# Nanobody mutations against a polyketide cyclase/dehydrase family protein

The binder covered a surface formed by the target's N-terminal tail and the strand following it, parts of two helices, and a pair of strands joined by a short loop. The target was a Pseudomonadota protein of the polyketide cyclase/dehydrase and lipid transport family, possibly a single domain of it. The binder was a 124-residue nanobody.

Target sequence: MQSDYPETFEREMGCTVDEWLGWLPAAIGDHPWVRDGDAVRVNLGAGTLTLEWRPLPPRQIALIRLPRLWVRFAFAGVDADMRRRFMRRFDLYMQRGGG

Starting nanobody: QVQLVESGGGLVQAGDSLTLSCAASGRTFRILVMGWFRQHPGKEREFVASILSFNGIIYYADSVKGRFTISRDDVKNMVYLQMNSLKPEDTAVYYCAAYVRFFEIPESKPEWYWGQGTQVTVSS

Backbone model:
């Protein structure tokens, strides 16, 4: 059973901005979207999703430096079922991208 | 939500070889890094080896380079540590570790998960 997604939430991704941007079109899928700076707005029919991101200082773990990316998800006018369906597919495609 | 189980530890003589295995189980996660750490008696855990899942890049601690080899089986979610030319100084509890991100959680960040450890003792 997948968790419900609130209208607004934040994540930390283990990737660079370039990796995130590379994965993002496939993860959004066929939904129209536009980018404005460090954010995108996705048209989900009845409402929208705004994705906003910011790089964080890398995490040093022993000899390994791992990139960190803060990402904010903000749904507007999107019901819980649609949020869950979108995020299920979005996360699947982000996983395919390696992150 | 992630369980790591090490196996393959034991008592061997200096110069012997030993293979450690670690199985990762659970659902709804992506392993970003898998690796091995060890803890000598009375000391802090120290890094041994790691392999990055995305690009396969491998890191070794200087003390084990040329003697230890890390490998993985992505189908079985297994990581292995081949330890050759073992020395008494390699005596330690060896821990499997995984840096993991969960997908089915709205607010998530990568976290380290650890196994229970397996004892390796190398007698002179």
């Amino acid at each position: 059973m997948q968790s419900d997604y609130p209208e607004t939430f934040e994540r930390e991704m283990g990737c660079t901005v370039d990796e995130w941007l590379g994965w993002l079109p496939a993860a959004i899928g066929d939904h129209p979207w536009v980018r404005d700076g460090d954010a995108v707005r996705v048209n989900l029919g009845a409402g929208t999703l705004t994705l906003e991101w910011r790089p964080l200082p890398p995490r040093q773990i022993a000899l390994i430096r791992l990139p960190r990316l803060w990402v904010r998800f903000a749904f507007a006018g999107v019901d819980a079922d649609m949020r869950r369906r979108f995020m299920r597919r979005f996360d699947l495609y982000m996983q395919r991208g390696g992150g | 939500q992630v369980q790591l189980v090490e196996s393959g530890g034991g008592l061997v003589q200096a110069g012997d070889s030993l293979t450690l295995s670690c199985a990762a189980s659970g659902r709804t996660f992506r392993i970003l890094v898998m690796g091995w750490f060890r803890q000598h008696p009375g000391k802090e855990r120290e890094f041994v080896a790691s392999i990055l899942s995305f690009n396969g890049i491998i890191y070794y601690a200087d003390s084990v380079k040329g003697r230890f080899t890390i490998s993985r089986d992505d189908v079985k979610n297994m990581v292995y540590l081949q330890m050759n030319s073992l020395k008494p100084e390699d005596t330690a509890v060896y821990y499997c570790a995984a840096y993991v991100r969960f997908f089915e959680i709205p607010e998530s960040k990568p976290e380290w998960y650890w196994g229970q450890g397996t004892q390796v003792t190398v007698s002179s």

All structures and binding effects reported here were predicted, not measured. Residues were numbered sequentially along each chain, without an antibody numbering scheme. A script chose the mutations, all in the binder, and each trial was made on and compared with the best design so far.

## CDR3 along the N-terminal strand

Trial 1 introduced I105G in CDR3, where isoleucine hydrogen-bonded through its backbone to target R11. The variant's estimated affinity was close to that of the starting design, which was retained. Glycine kept the bond, suggesting that the main chain mattered more here than the side chain.

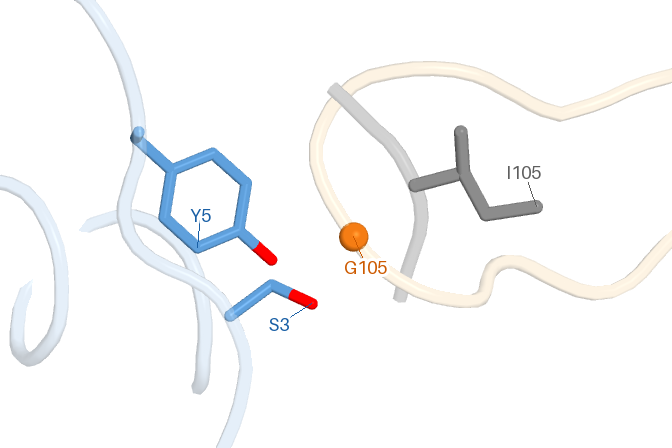
I105G is shown near target S3 and Y5, with the old side chain gray, the new one orange and target residues blue, as in all close-ups. These views use one predicted model apiece and draw its polar contacts as dashes; the text follows the consensus of the predictions, so the two can differ.

Trial 2 made P110D, replacing a CDR3 proline that rested against target E12. Predicted recognition of the target was poorer, and the mutation was dropped. The variant could not be placed reliably. An acid beside E12 may have been repelled, or the loop may have needed proline's rigidity.

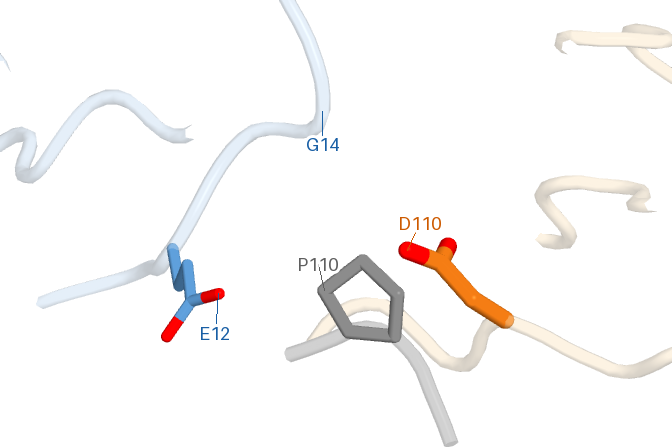
P110D is shown with target E12 and G14.

Trial 3 combined F103Y/P106I in CDR3. Binder F103 lay against target D91 and Q95, while P106 contacted target Y5, P6 and F9 and made a backbone hydrogen bond to R11. So edited, the binder was predicted to bind less strongly, and the pair was discarded. With no dependable model of the complex, neither mutation could be singled out.

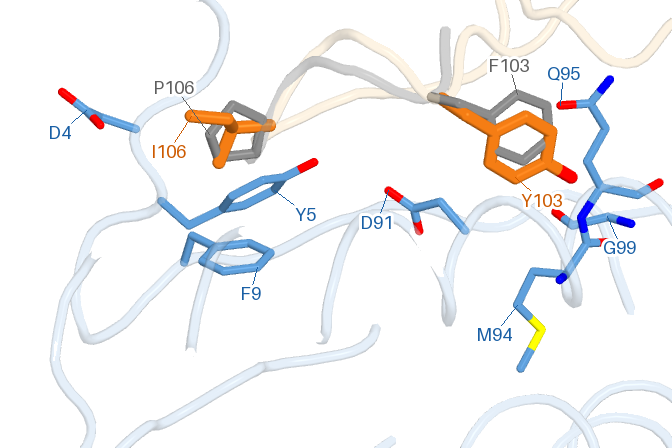
F103Y/P106I is shown with target Y5, F9, D91, M94 and Q95.

## CDR2 and CDR3 at the helices and tail

Trial 4 tested N55S/I105G. Binder N55, in CDR2, had no consistent target contact, and I105 made its backbone bond to target R11. The modelled complex bound more tightly, and this became the best design so far. S55 grazed target E19, and G105 kept the bond. Binder F29, L52 and Y59 gained contacts with target Q95, L66 and L63, respectively, while binder R101 no longer lay near the like charge of target R11. Since I105G alone had been neutral, N55S probably contributed, alone or together with the glycine, perhaps by letting CDR2 settle differently.

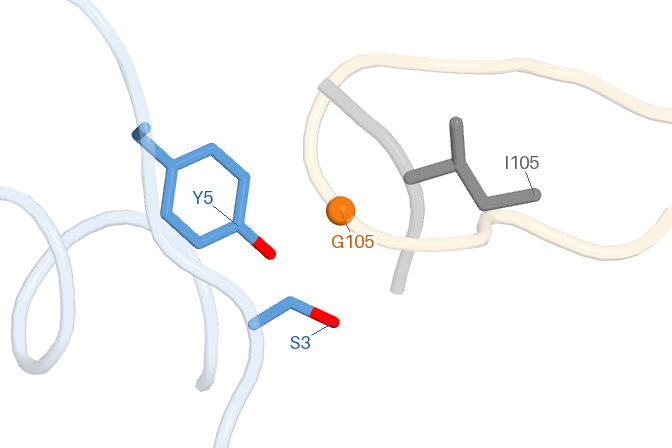
I105G is shown with target S3 and Y5.

Trial 5 made F54H/P106I. Binder F54, in CDR2, lay against target W23 and G98, and P106 still met target Y5, P6, F9 and R11. The pair was expected to weaken binding and was not kept. The binding geometry was uncertain. The more polar histidine may have suited W23 poorly, or isoleucine may have fitted poorly among the rings around position 106.

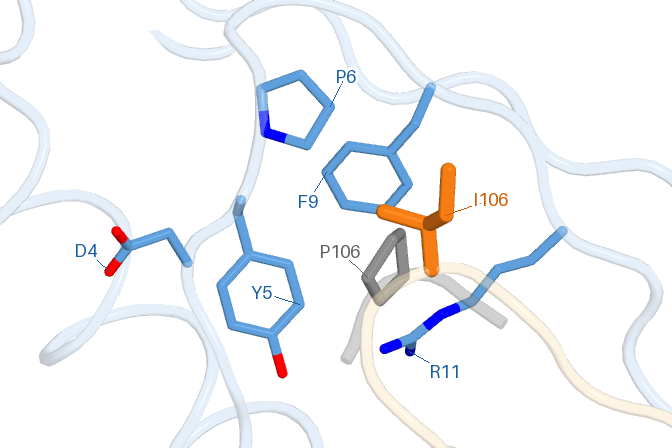
P106I is shown with target Y5, P6, F9 and R11.

Trial 6 introduced E104F, at a CDR3 glutamate that only brushed target S3. Predicted binding was judged worse, and the glutamate stayed. No reliable placement emerged, and so marginal an original contact did not explain the loss.

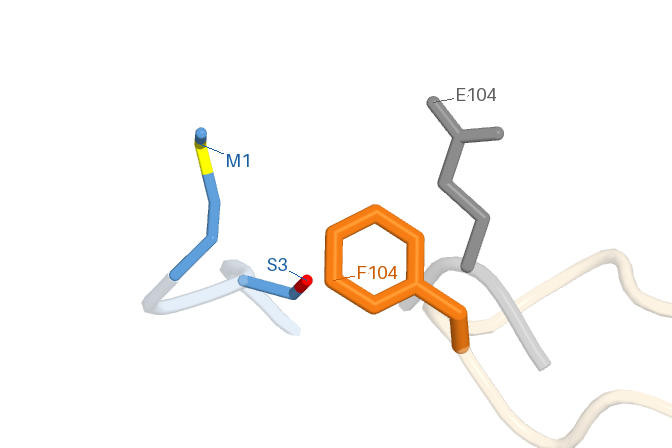
E104F is shown with target M1 and S3.

Trial 7 paired F54H/P106G, again replacing the phenylalanine beside target W23 and G98 and the proline beside target Y5, P6 and F9. Estimated affinity was far lower than that of the best design so far, and the variant was rejected. Its position on the target was unresolved. It differed from trial 5 only at position 106, suggesting that glycine, flexible and without a side chain to bury, was more costly there than isoleucine.

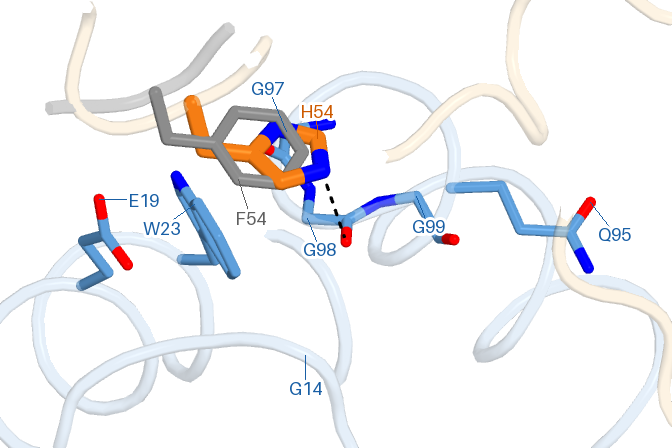
F54H is shown with target E19, W23, G97 and G98.

## Across the three CDRs

Trial 8 tested F29G/R101Q. Binder F29, in CDR1, contacted target Q95, and R101, in CDR3, lay against target M13. Predicted recognition improved, and both mutations were carried forward. G29 scarcely reached Q95, while Q101 hydrogen-bonded to the backbone of target E12. Binder R30 gained contact with target W23 and traded its hydrogen bond to Q95 for one to the M94 backbone, and binder Y59 lost its hold on target R65. The new bond to the strand, a resettled CDR1 or both could have accounted for the gain.

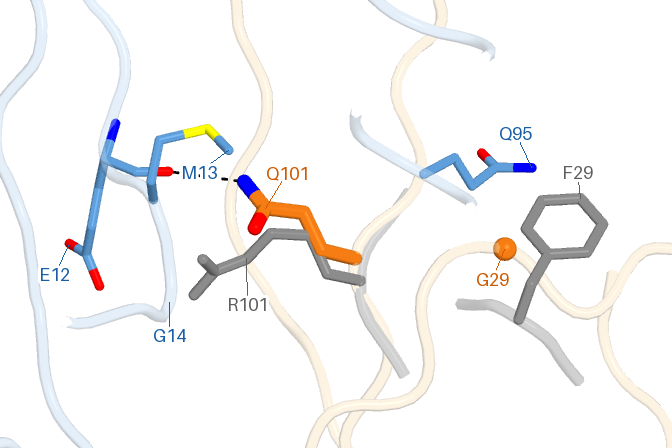
F29G/R101Q is shown with target E12, M13, G14 and Q95.

Trial 9 made S108T, at a CDR3 serine in slight contact with target E12. The edited binder was predicted to bind about as strongly and was not adopted. T108 formed a backbone-to-backbone hydrogen bond with E12, but binder E104 and G105 lost their bonds to target S3 and Y5, which may have offset it.

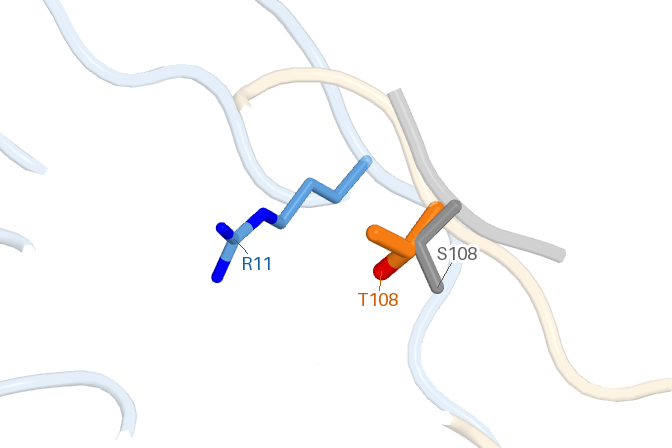
S108T is shown with target R11.

Trial 10 combined E104Y/G105A. The backbone of binder E104 bonded to target S3, and that of G105 to target Y5 and R11. The modelled complex bound about as tightly as the best design so far, which was retained. Y104 had no persistent contact, and A105 kept only the R11 bond, so the bonds to the tail appeared dispensable. Set beside trial 6, this showed that an aromatic residue at 104 was not always penalized, although the backgrounds differed.

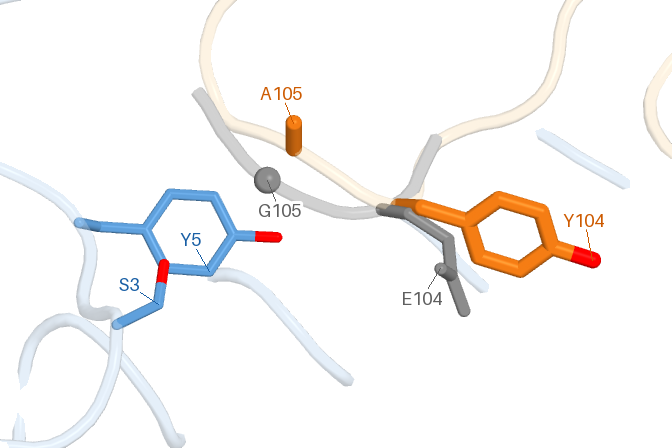
E104Y/G105A is shown with target S3 and Y5.

Trial 11 introduced Y59L/P106Y. Binder Y59, in CDR2, contacted target L63 and I64, and P106 held its place against target Y5, P6, F9 and R11. The pair was expected to leave binding essentially as it was and was not kept. Both replacements preserved these contacts, and Y106 also reached target Q2. Leucine apparently sufficed for the aliphatic patch, and a tyrosine ring could plausibly stand in for proline among the target's rings.

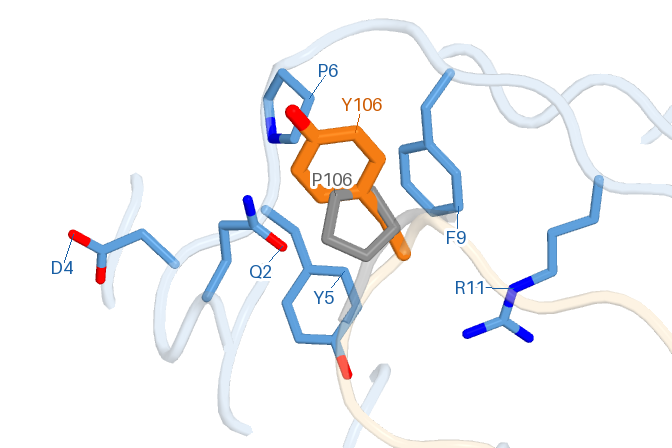
P106Y is shown with target Q2, Y5, P6, F9 and R11.

Trial 12 tested F54L/F103L. Binder F54 lay against target W23, and F103 against target M13, D91, M94 and Q95. Predicted binding was judged about equivalent, and both phenylalanines stayed. L54 contacted target E19 and W23. L103 kept M13, D91 and M94 and made a backbone hydrogen bond to Q95, although binder P106 lost its bond to target R11. Hydrophobic bulk seemed to matter more than aromaticity at these sites.

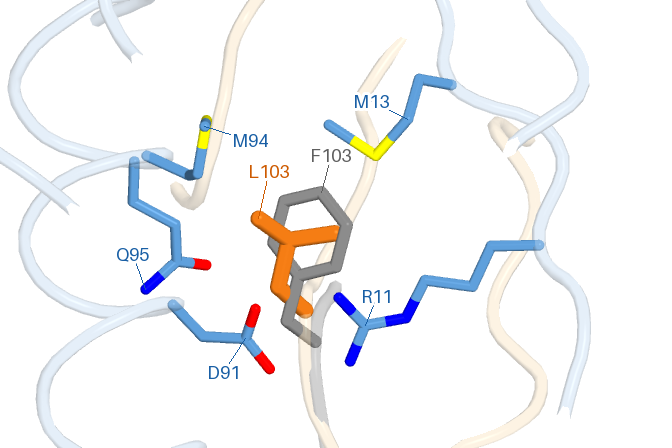
F103L is shown with target M13, D91, M94 and Q95.

## CDR1 at the C-terminal helix

Trial 13 made R30Q. The arginine lay against target W23 and Q95 and hydrogen-bonded to the M94 backbone. The variant's estimated affinity was higher, and it became the best design so far. Q30 made the same contacts, so these did not explain the gain. A neutral amide may simply have been cheaper to bury beside W23 than a charged group.

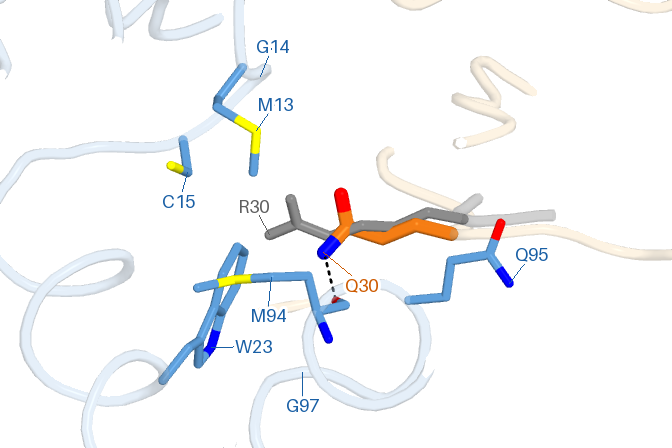
R30Q is shown with target W23, M94 and Q95.

Trial 14 introduced G29P, at a glycine in only glancing contact with target Q95. Predicted recognition was about equal, and glycine was retained. Proline made the same slight contact, suggesting that this peripheral position did not need glycine's flexibility.

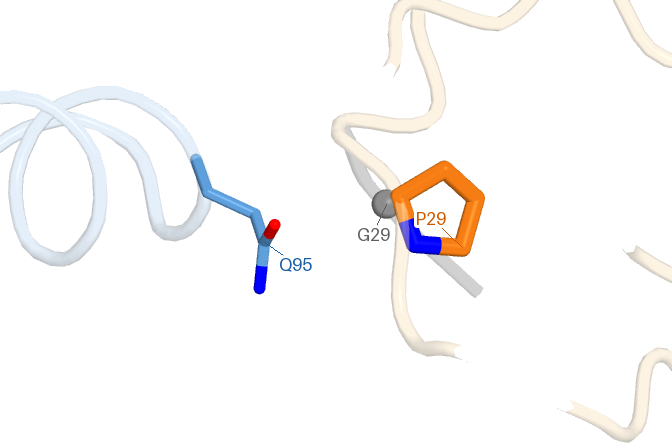
G29P is shown with target Q95.

## The patch around target I64 and L66

Trial 15 combined V33F/S50R. Binder V33, in CDR1, lightly touched target I64 and L66, and S50, in CDR2, lay against I64. With these mutations, the binder was predicted to bind far less strongly, and both were discarded. F33 contacted L66, but R50 found no stable partner. Binder Y59 and W112 lost target I64, and framework residue F47 lost target A62. Added bulk, a charge facing nonpolar side chains or both probably disrupted the patch.

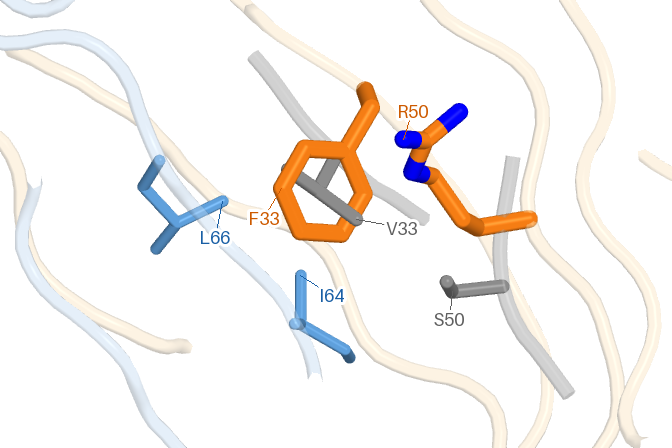
V33F/S50R is shown with target I64 and L66.

Trial 16 made S50V alone, replacing the serine against target I64. The modelled complex bound more tightly, and the mutation was carried forward. V50 kept the I64 contact, although binder W112 lost its own. A compact nonpolar side chain likely matched isoleucine better than a hydroxyl did, without arginine's size or charge.

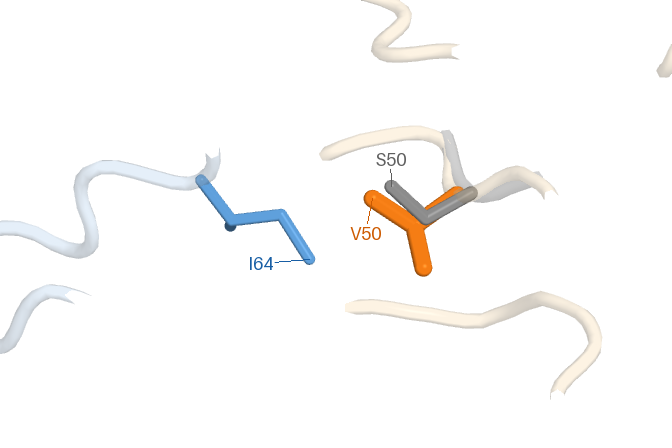
S50V is shown with target I64.

## The helices and the strand edge

Trial 17 tested G29K/F54W. Binder G29 grazed target Q95, and F54 contacted target E19, W23 and G97. The pair was expected to weaken binding greatly and was rejected. K29 brushed target R96, and W54 kept E19 and W23 but lost G97. Binder Q30 lost W23 and its bond to the M94 backbone, bonding to Q95 instead, and binder L52 lost target L66. The larger indole may have displaced its neighbors, or lysine may have been unfavorable near R96. The trial did not separate these possibilities.

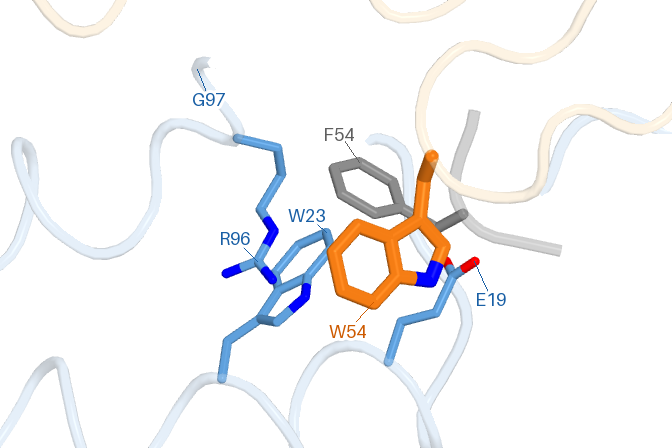
F54W is shown with target E19, W23, R96 and G97.

Trial 18 introduced S108Y, at a serine lightly touching target R11 and E12. Predicted binding was judged far worse, and serine stayed. Y108 lay against R11, while binder Q101 lost its hydrogen bond to the E12 backbone. Since threonine had been tolerated, the large ring probably disturbed the fit of CDR3 along the strand.

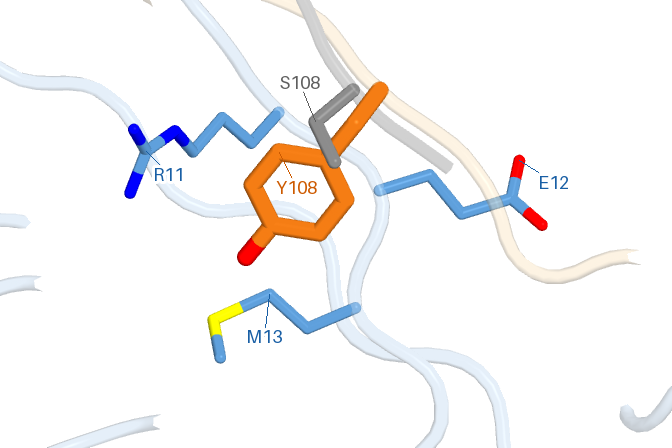
S108Y is shown with target R11, E12 and M13.

## The overall interface

The best design overall came from trial 16 and carried F29G/R30Q/S50V/N55S/R101Q/I105G. Its predicted binding was far better than that of the starting design, and its interface was modelled with confidence.

Final nanobody: QVQLVESGGGLVQAGDSLTLSCAASGRTGQILVMGWFRQHPGKEREFVAVILSFSGIIYYADSVKGRFTISRDDVKNMVYLQMNSLKPEDTAVYYCAAYVQFFEGPESKPEWYWGQGTQVTVSS

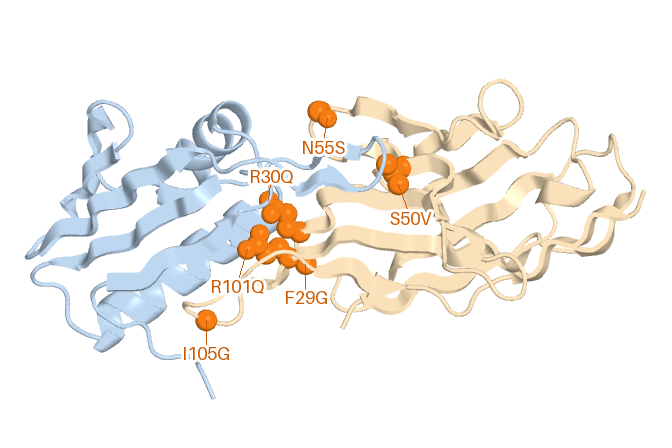
The final complex is shown with the target pale blue, the binder pale orange and side chains that differ from the start as orange spheres.

Along the target's N-terminal strand, the predictions favored hydrogen bonds involving main-chain atoms: the backbones of binder G105 and P106 to target R11, and binder Q101 to the E12 backbone. They favored a small residue at binder position 108, proline over aspartate at 110, and proline at 106 against target Y5, P6 and F9, where tyrosine also appeared acceptable.

At the helices, the predictions favored neutral glutamine at binder position 30, and phenylalanine or leucine both at 54, against target W23, and at 103, against target M13 and M94. Serine at 55 and glycine at 29 came with gains, but only in paired mutations. Target I61, L63, I64 and L66 were covered by binder W112, Y59, F47, V50, L52 and Y99, with a small hydrophobic side chain preferred at 50.

The predictions argued against an acid at 110 and a bulky ring at 108. Less certainly, because they were tested only in pairs, they disfavored isoleucine or glycine at 106, histidine or tryptophan at 54, lysine at 29, and added bulk or charge at 33 and 50.